# Side-chain replacements in a minibinder against MazF

The site on the mRNA interferase MazF posed a problem of mixed chemistry. Aliphatic and aromatic side chains, spread over helices, strands and loops, lay among lysines, histidines and exposed backbone groups. A binder had to cover the nonpolar surface while leaving the polar groups either solvated or paired.

Target sequence: MTKGKIILVPFPFDDFSGAKVRPAVCLTNEIGFYNHVVIAFISSQLPPSLEPTDVLIEKKSKDFKPTGLSVDSVIKLHKIVTIPKNLIKRQLGFLSTMQQTEIDKKLKILFDL

Starting design, a 73-residue minibinder with three helices: SSSKEIEKALEKIYKIFMKYFKKFAKEFSKKYGVPLEKLLGNYVPDDEDSEEAKELMRLRMEASALAEKEAKQ

All structures were computed, and every effect on binding was judged from a predicted interface rather than measured. Each variant was built on and compared with the baseline, meaning the best design up to that point.

## K72T

Replacing Lys72, near the end of binder helix 3, with threonine left computed binding about the same. The lysine had only grazed target Ile80, and threonine made no consistent contact, so there was apparently little to lose. The starting design remained the baseline.

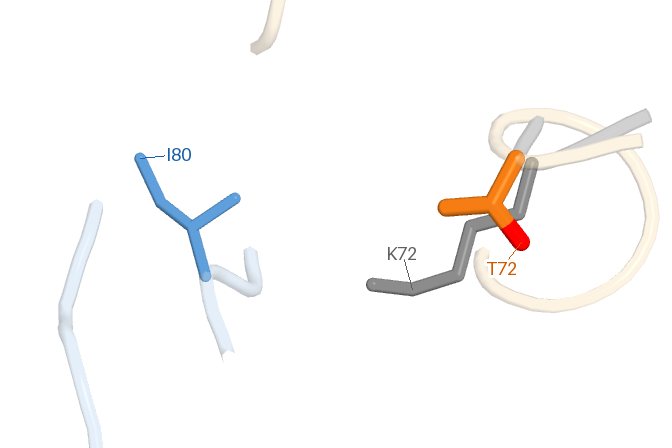
K72T beside target Ile80, with the old side chain in gray, the new one in orange and the target in blue. Here and below, any dashes link polar atoms that lie close in one sampled model; the description keeps to bonds found in a majority of the models.

## I6E and F21S

With I6E and F21S together in helix 1, computed binding went down sharply. Binder Ile6 had packed against target Asp104, Leu107 and Lys108, and binder Phe21 against target His36. The variant could not be placed reliably on MazF and was dropped. Glutamate would bring a negative charge near a leucine and an aspartate, while serine would remove an aromatic contact, so either could have been responsible.

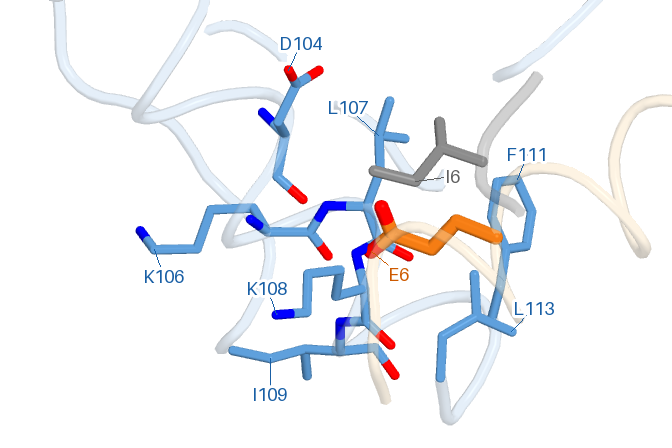
I6E laid onto the baseline pose, among target residues including Asp104, Leu107 and Lys108.

## E5K and R60K

Combining E5K in helix 1 with R60K in helix 3 gave a better predicted binder. Binder Lys5 lay against target Leu113, as the glutamate had. Binder Arg60 had only brushed target Asn86, whereas Lys60 rested on target Pro84.

The pose also shifted. Binder Met18 reached target Tyr34, binder Met57 met target Pro12, and binder Asp49 formed a salt bridge with target Lys20. In exchange, binder Ile13 left target Ile80, and hydrogen bonds were lost from the binder's Gly41 backbone to target Asn86 and from binder Asn42 to the target's Phe33 backbone. This comparison alone could not divide the credit, and both replacements entered the baseline.

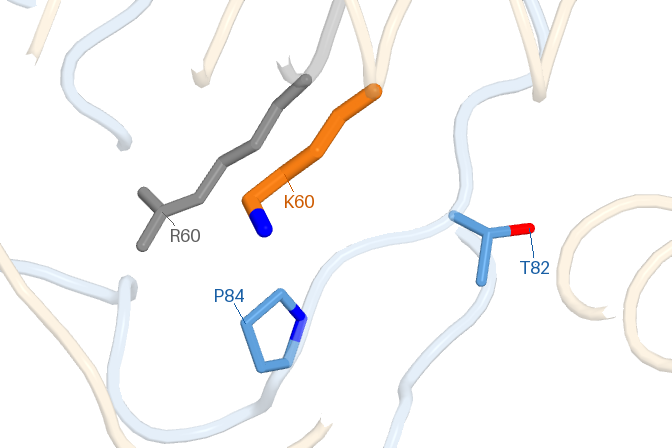
R60K near target Thr82 and Pro84, with the previous binder laid onto the new pose.

## A9I

The A9I variant, altered in helix 1, was a far poorer predicted binder. Binder Ala9 had sat against target Phe111, and with isoleucine no dependable pose emerged. Isoleucine branches right next to the backbone, and that rigid bulk may not have fitted where the helix approached the ring. Alanine was kept.

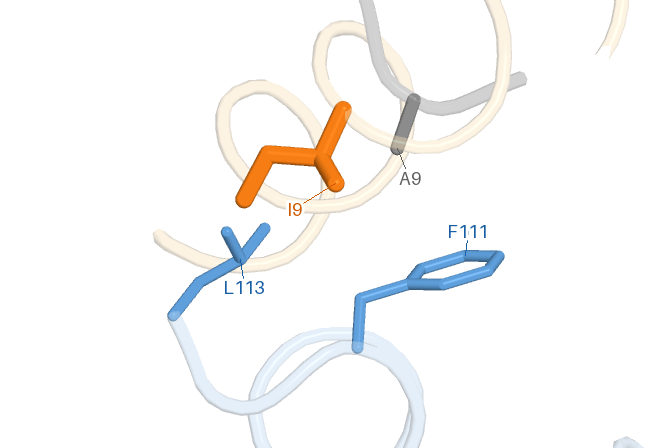
A9I superimposed on the baseline pose, with target Phe111 and Leu113.

## M61S

Computed binding fell steeply with M61S in helix 3. Binder Met61 had nestled against target Phe11 and Phe13, aromatic neighbours well suited to its flexible, sulfur-containing chain. Serine was probably too short and polar to cover them, although the prediction gave no trustworthy complex to inspect. Methionine stayed.

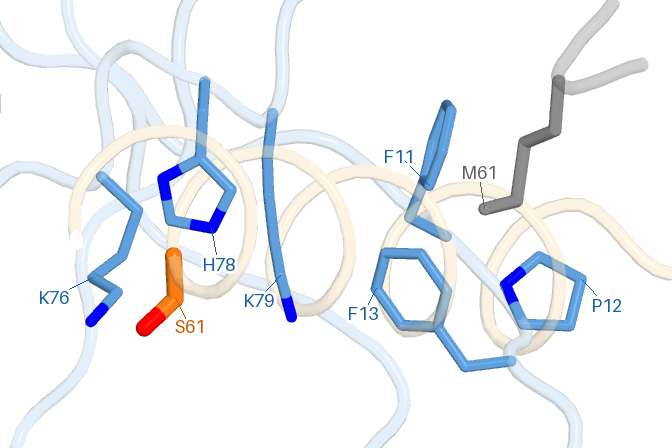
M61S laid onto the baseline pose, with target residues including Phe11, Pro12 and Phe13.

## L10N

L10N in helix 1 produced a much poorer predicted binder. Binder Leu10 had occupied a largely nonpolar patch formed by target Leu27, Thr28 and Phe111, and the variant's placement was uncertain. Asparagine is close to leucine in size, which suggested that the cost lay in burying a polar amide. The baseline retained leucine.

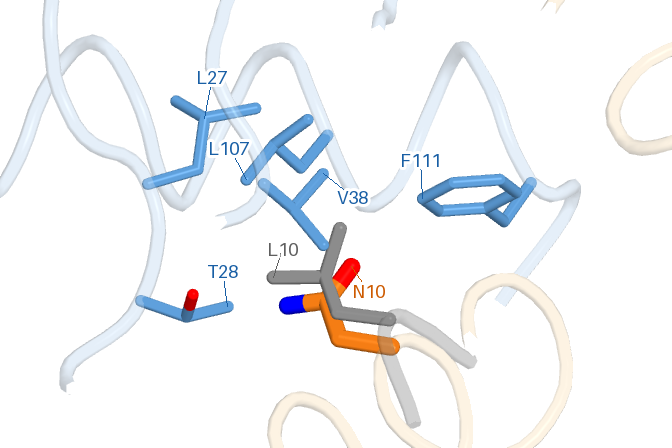
L10N overlaid on the baseline pose, with target residues including Leu27, Thr28 and Phe111.

## K5F and F17D

When K5F and F17D were made together in helix 1, computed binding went down by a large margin. Binder Lys5 had contacted target Leu113, and binder Phe17 had covered target Thr82. No reliable pose was found for the variant. Burying aspartate's charge against the target strand was a plausible cause, but the phenylalanine at position 5 could not be excluded. Neither was carried forward.

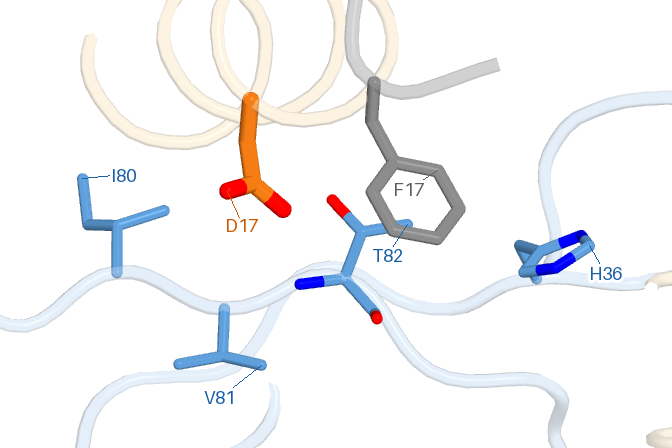
F17D laid onto the baseline pose, with target His36, Ile80, Val81 and Thr82.

## K5E

K5E, which restored the starting residue in helix 1, made a better predicted binder. Binder Lys5 had packed against target Leu113 and Glu5 only skimmed it, while binder Met57 gained contact with target Phe13. The local contacts did not explain the gain, though a positive charge may have been unwelcome near the target's lysine-rich terminal helix.

This variant became the baseline. It differed from the start only by R60K, which showed that replacement to be favorable on its own.

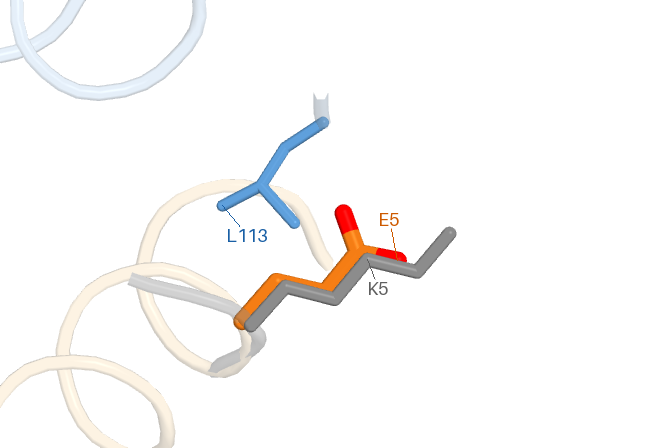
K5E next to target Leu113.

## F17Y and S64A

Pairing F17Y in helix 1 with S64A in helix 3 yielded a far poorer predicted binder. Binder Tyr17 kept the phenylalanine's contact with target Thr82 and added target His36. Binder Ala64 still touched target Val81, but lacked the hydroxyl through which Ser64 had hydrogen-bonded to the target's Thr82 backbone. Elsewhere, binder Met18 reached target His36, and binder Asp49 lost its salt bridge to target Lys20.

Leaving a backbone group covered but unpaired could account for the drop, although the tyrosine's effect was not separated. Both replacements were discarded.

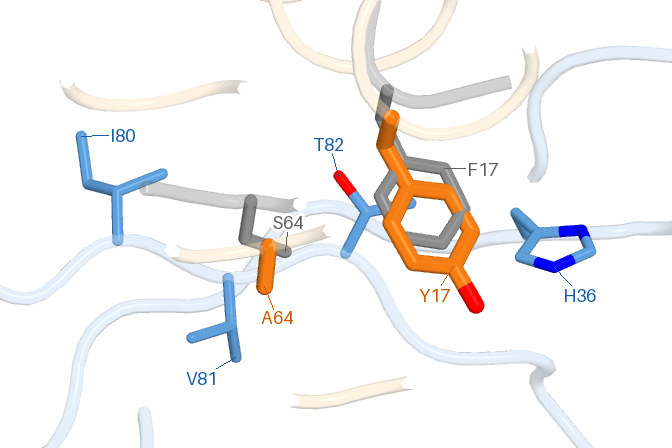
S64A and F17Y with target His36, Ile80, Val81 and Thr82.

## E68F

Computed binding went up with E68F in helix 3. In the baseline, binder Glu68 had made only glancing contact with target His78, Ile80 and Leu110. Phenylalanine packed against these residues and also reached target Phe111, while binder Tyr14 gained a hydrogen bond to target His36. This mostly hydrophobic patch probably suited an aromatic ring better than a carboxylate, which is costly to strip of water. Phe68 joined Lys60 in the baseline.

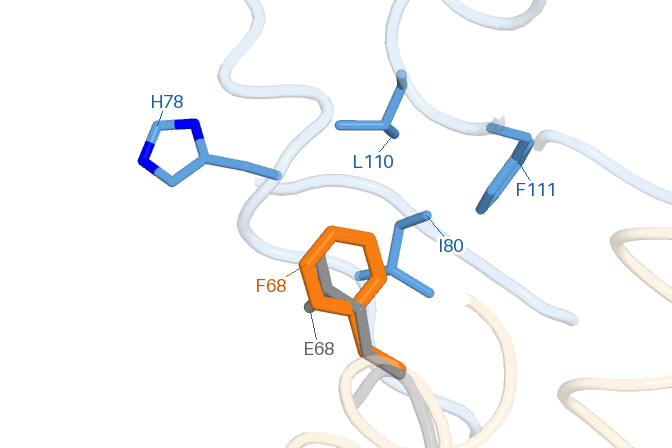
E68F with target His78, Ile80, Leu110 and Phe111.

## E48G

E48G, in the loop before helix 3, made no appreciable difference to computed binding. Binder Glu48 had formed a salt bridge with target Lys89, whereas glycine merely brushed target Pro12. Binder Ser2 gained a hydrogen bond to target Lys108, and binder Lys54 met target Phe13. Either these contacts compensated or the salt bridge contributed little. Glutamate was retained.

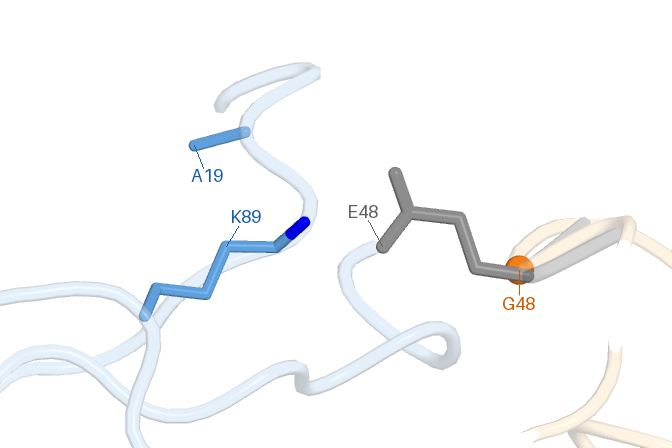
E48G with target Ala19 and Lys89.

## N42T

The N42T variant, changed in the same loop, was a comparable predicted binder. Both residues lay against target Asn86 and hydrogen-bonded to it through their backbone, which probably explained why the side chain mattered little. Binder Glu5 also settled against target Leu113. The baseline did not change.

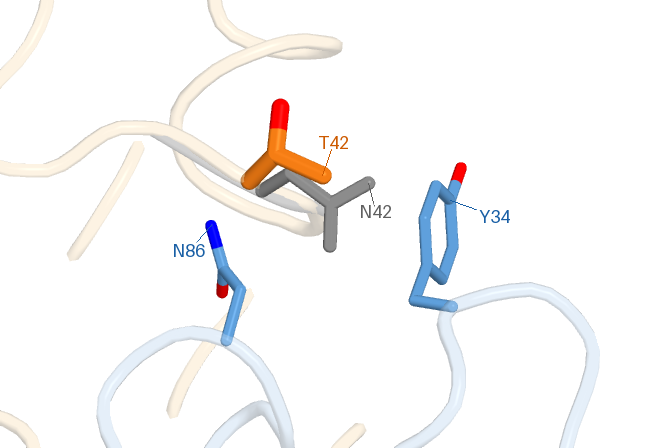
N42T with target Tyr34 and Asn86.

## F17Q

Computed binding stayed about level with F17Q in helix 1. Where binder Phe17 had simply covered target Thr82, glutamine hydrogen-bonded to that side chain and to the backbone of target Ile80 and Thr82, and lay against target Val81. Binder Tyr14 traded target Gly32 for Val38, and target His36 gained packing from binder Met18 and a hydrogen bond from the binder's Gly41 backbone. However, binder Ser2 lost target Lys108, and binder Ile13 lost target Phe111.

The new polar contacts seemed only to balance the lost packing and the cost of desolvating the amide. Phenylalanine stayed.

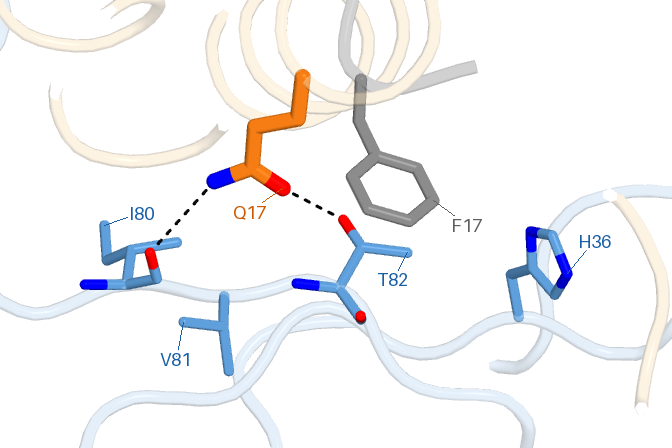
F17Q with target His36, Ile80, Val81 and Thr82.

## A9M

A9M in helix 1 gave a predicted binder on a par with the baseline. Methionine kept alanine's contact with target Phe111. Binder Asp49 came against target Lys20, while binder Ser2 left target Lys108 and binder Phe68 left target His78. Tolerance of this long, unbranched chain suggested that isoleucine's problem had been shape more than size, although the two were tried on different baselines. Methionine was not adopted.

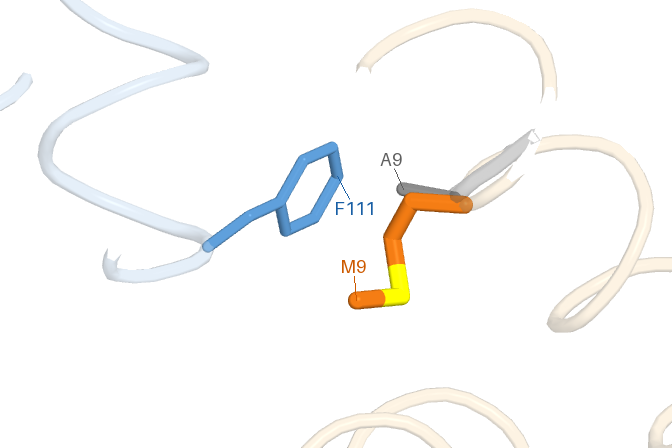
A9M beside target Phe111.

## E5S

With E5S in helix 1, computed binding was essentially unchanged. Serine, like glutamate, only grazed target Leu113. A negative charge therefore seemed unnecessary here, and the earlier gain from K5E more likely came from removing lysine. The baseline kept glutamate.

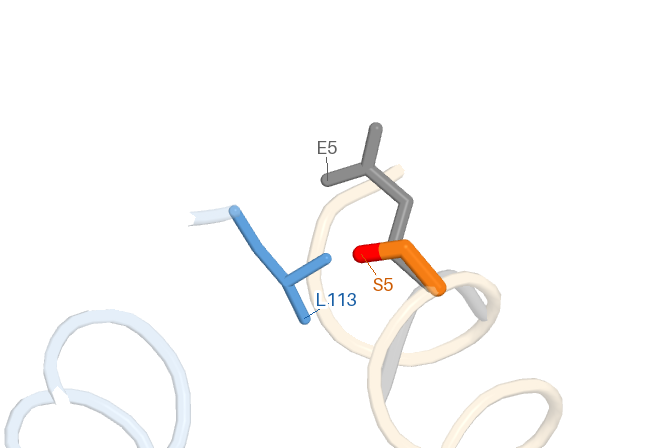
E5S beside target Leu113.

## S64K

S64K in helix 3 sent computed binding down sharply. Binder Lys64 lay against target Ile80 and Val81, but the serine's hydrogen bond to the target's Thr82 backbone was gone. Binder Ile13, Lys60 and Met61 lost their contacts with target Ile80, Pro84 and Phe11, respectively, although binder Met18 and the Gly41 backbone engaged target His36.

The long, charged chain may have crowded its neighbours. The missing hydrogen bond, shared with the variant containing S64A, also pointed to a role for the hydroxyl. Serine was kept.

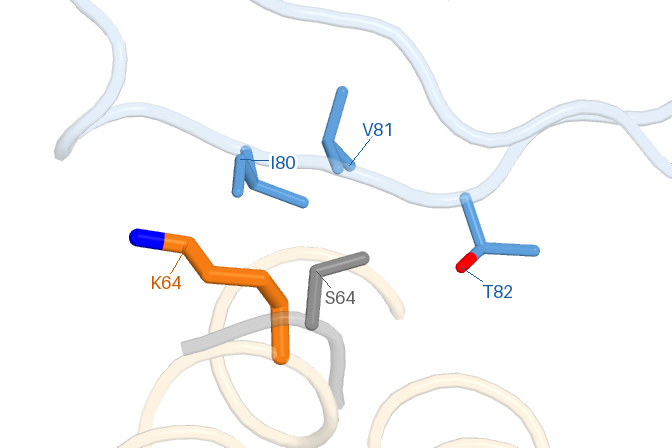
S64K with target Ile80, Val81 and Thr82.

## The design with R60K and E68F

The best design overall carried R60K and E68F. It was a far better predicted binder than the start, and its interface was modelled with confidence.

Final sequence: SSSKEIEKALEKIYKIFMKYFKKFAKEFSKKYGVPLEKLLGNYVPDDEDSEEAKELMRLKMEASALAFKEAKQ

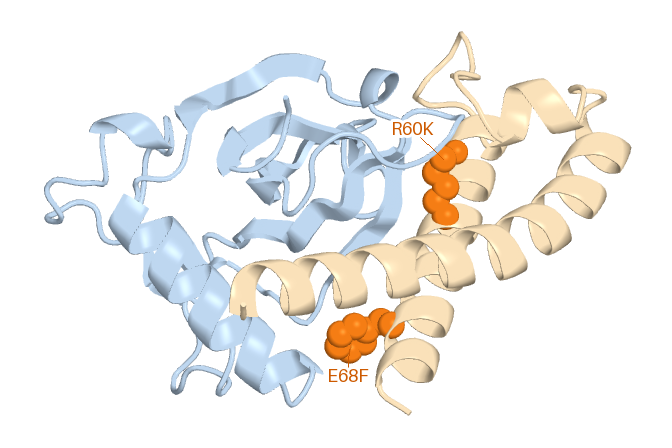
The final complex, with MazF in pale blue, the binder in pale orange and the side chains that differ from the start as orange spheres.

## What the predictions favored

The predictions favored nonpolar side chains over the target's hydrophobic patches: binder Leu10 on target Leu27 and Phe111, binder Met61 on target Phe11 and Phe13, and binder Phe68 on target Ile80, Leu110 and Phe111. Along the target strand, they favored the small hydroxyl of binder Ser64 paired with the target's Thr82 backbone, and lysine over arginine at binder position 60, beside target Pro84. Binder Ile6 and Phe21 may also have carried the interface, but were only replaced together.

Binder position 9 accepted alanine or methionine, and position 17 accepted phenylalanine or a hydrogen-bonding glutamine. The replacements tried at binder positions 42, 48 and 72 made little difference.

On the binder, the predictions argued against polar residues at 10 and 61, branching next to the backbone at 9, and lysine at 5 or 64. Glutamate at 6, serine at 21, aspartate or tyrosine at 17, phenylalanine at 5 and alanine at 64 remained suspect, since each appeared only in a double replacement that greatly lowered computed binding.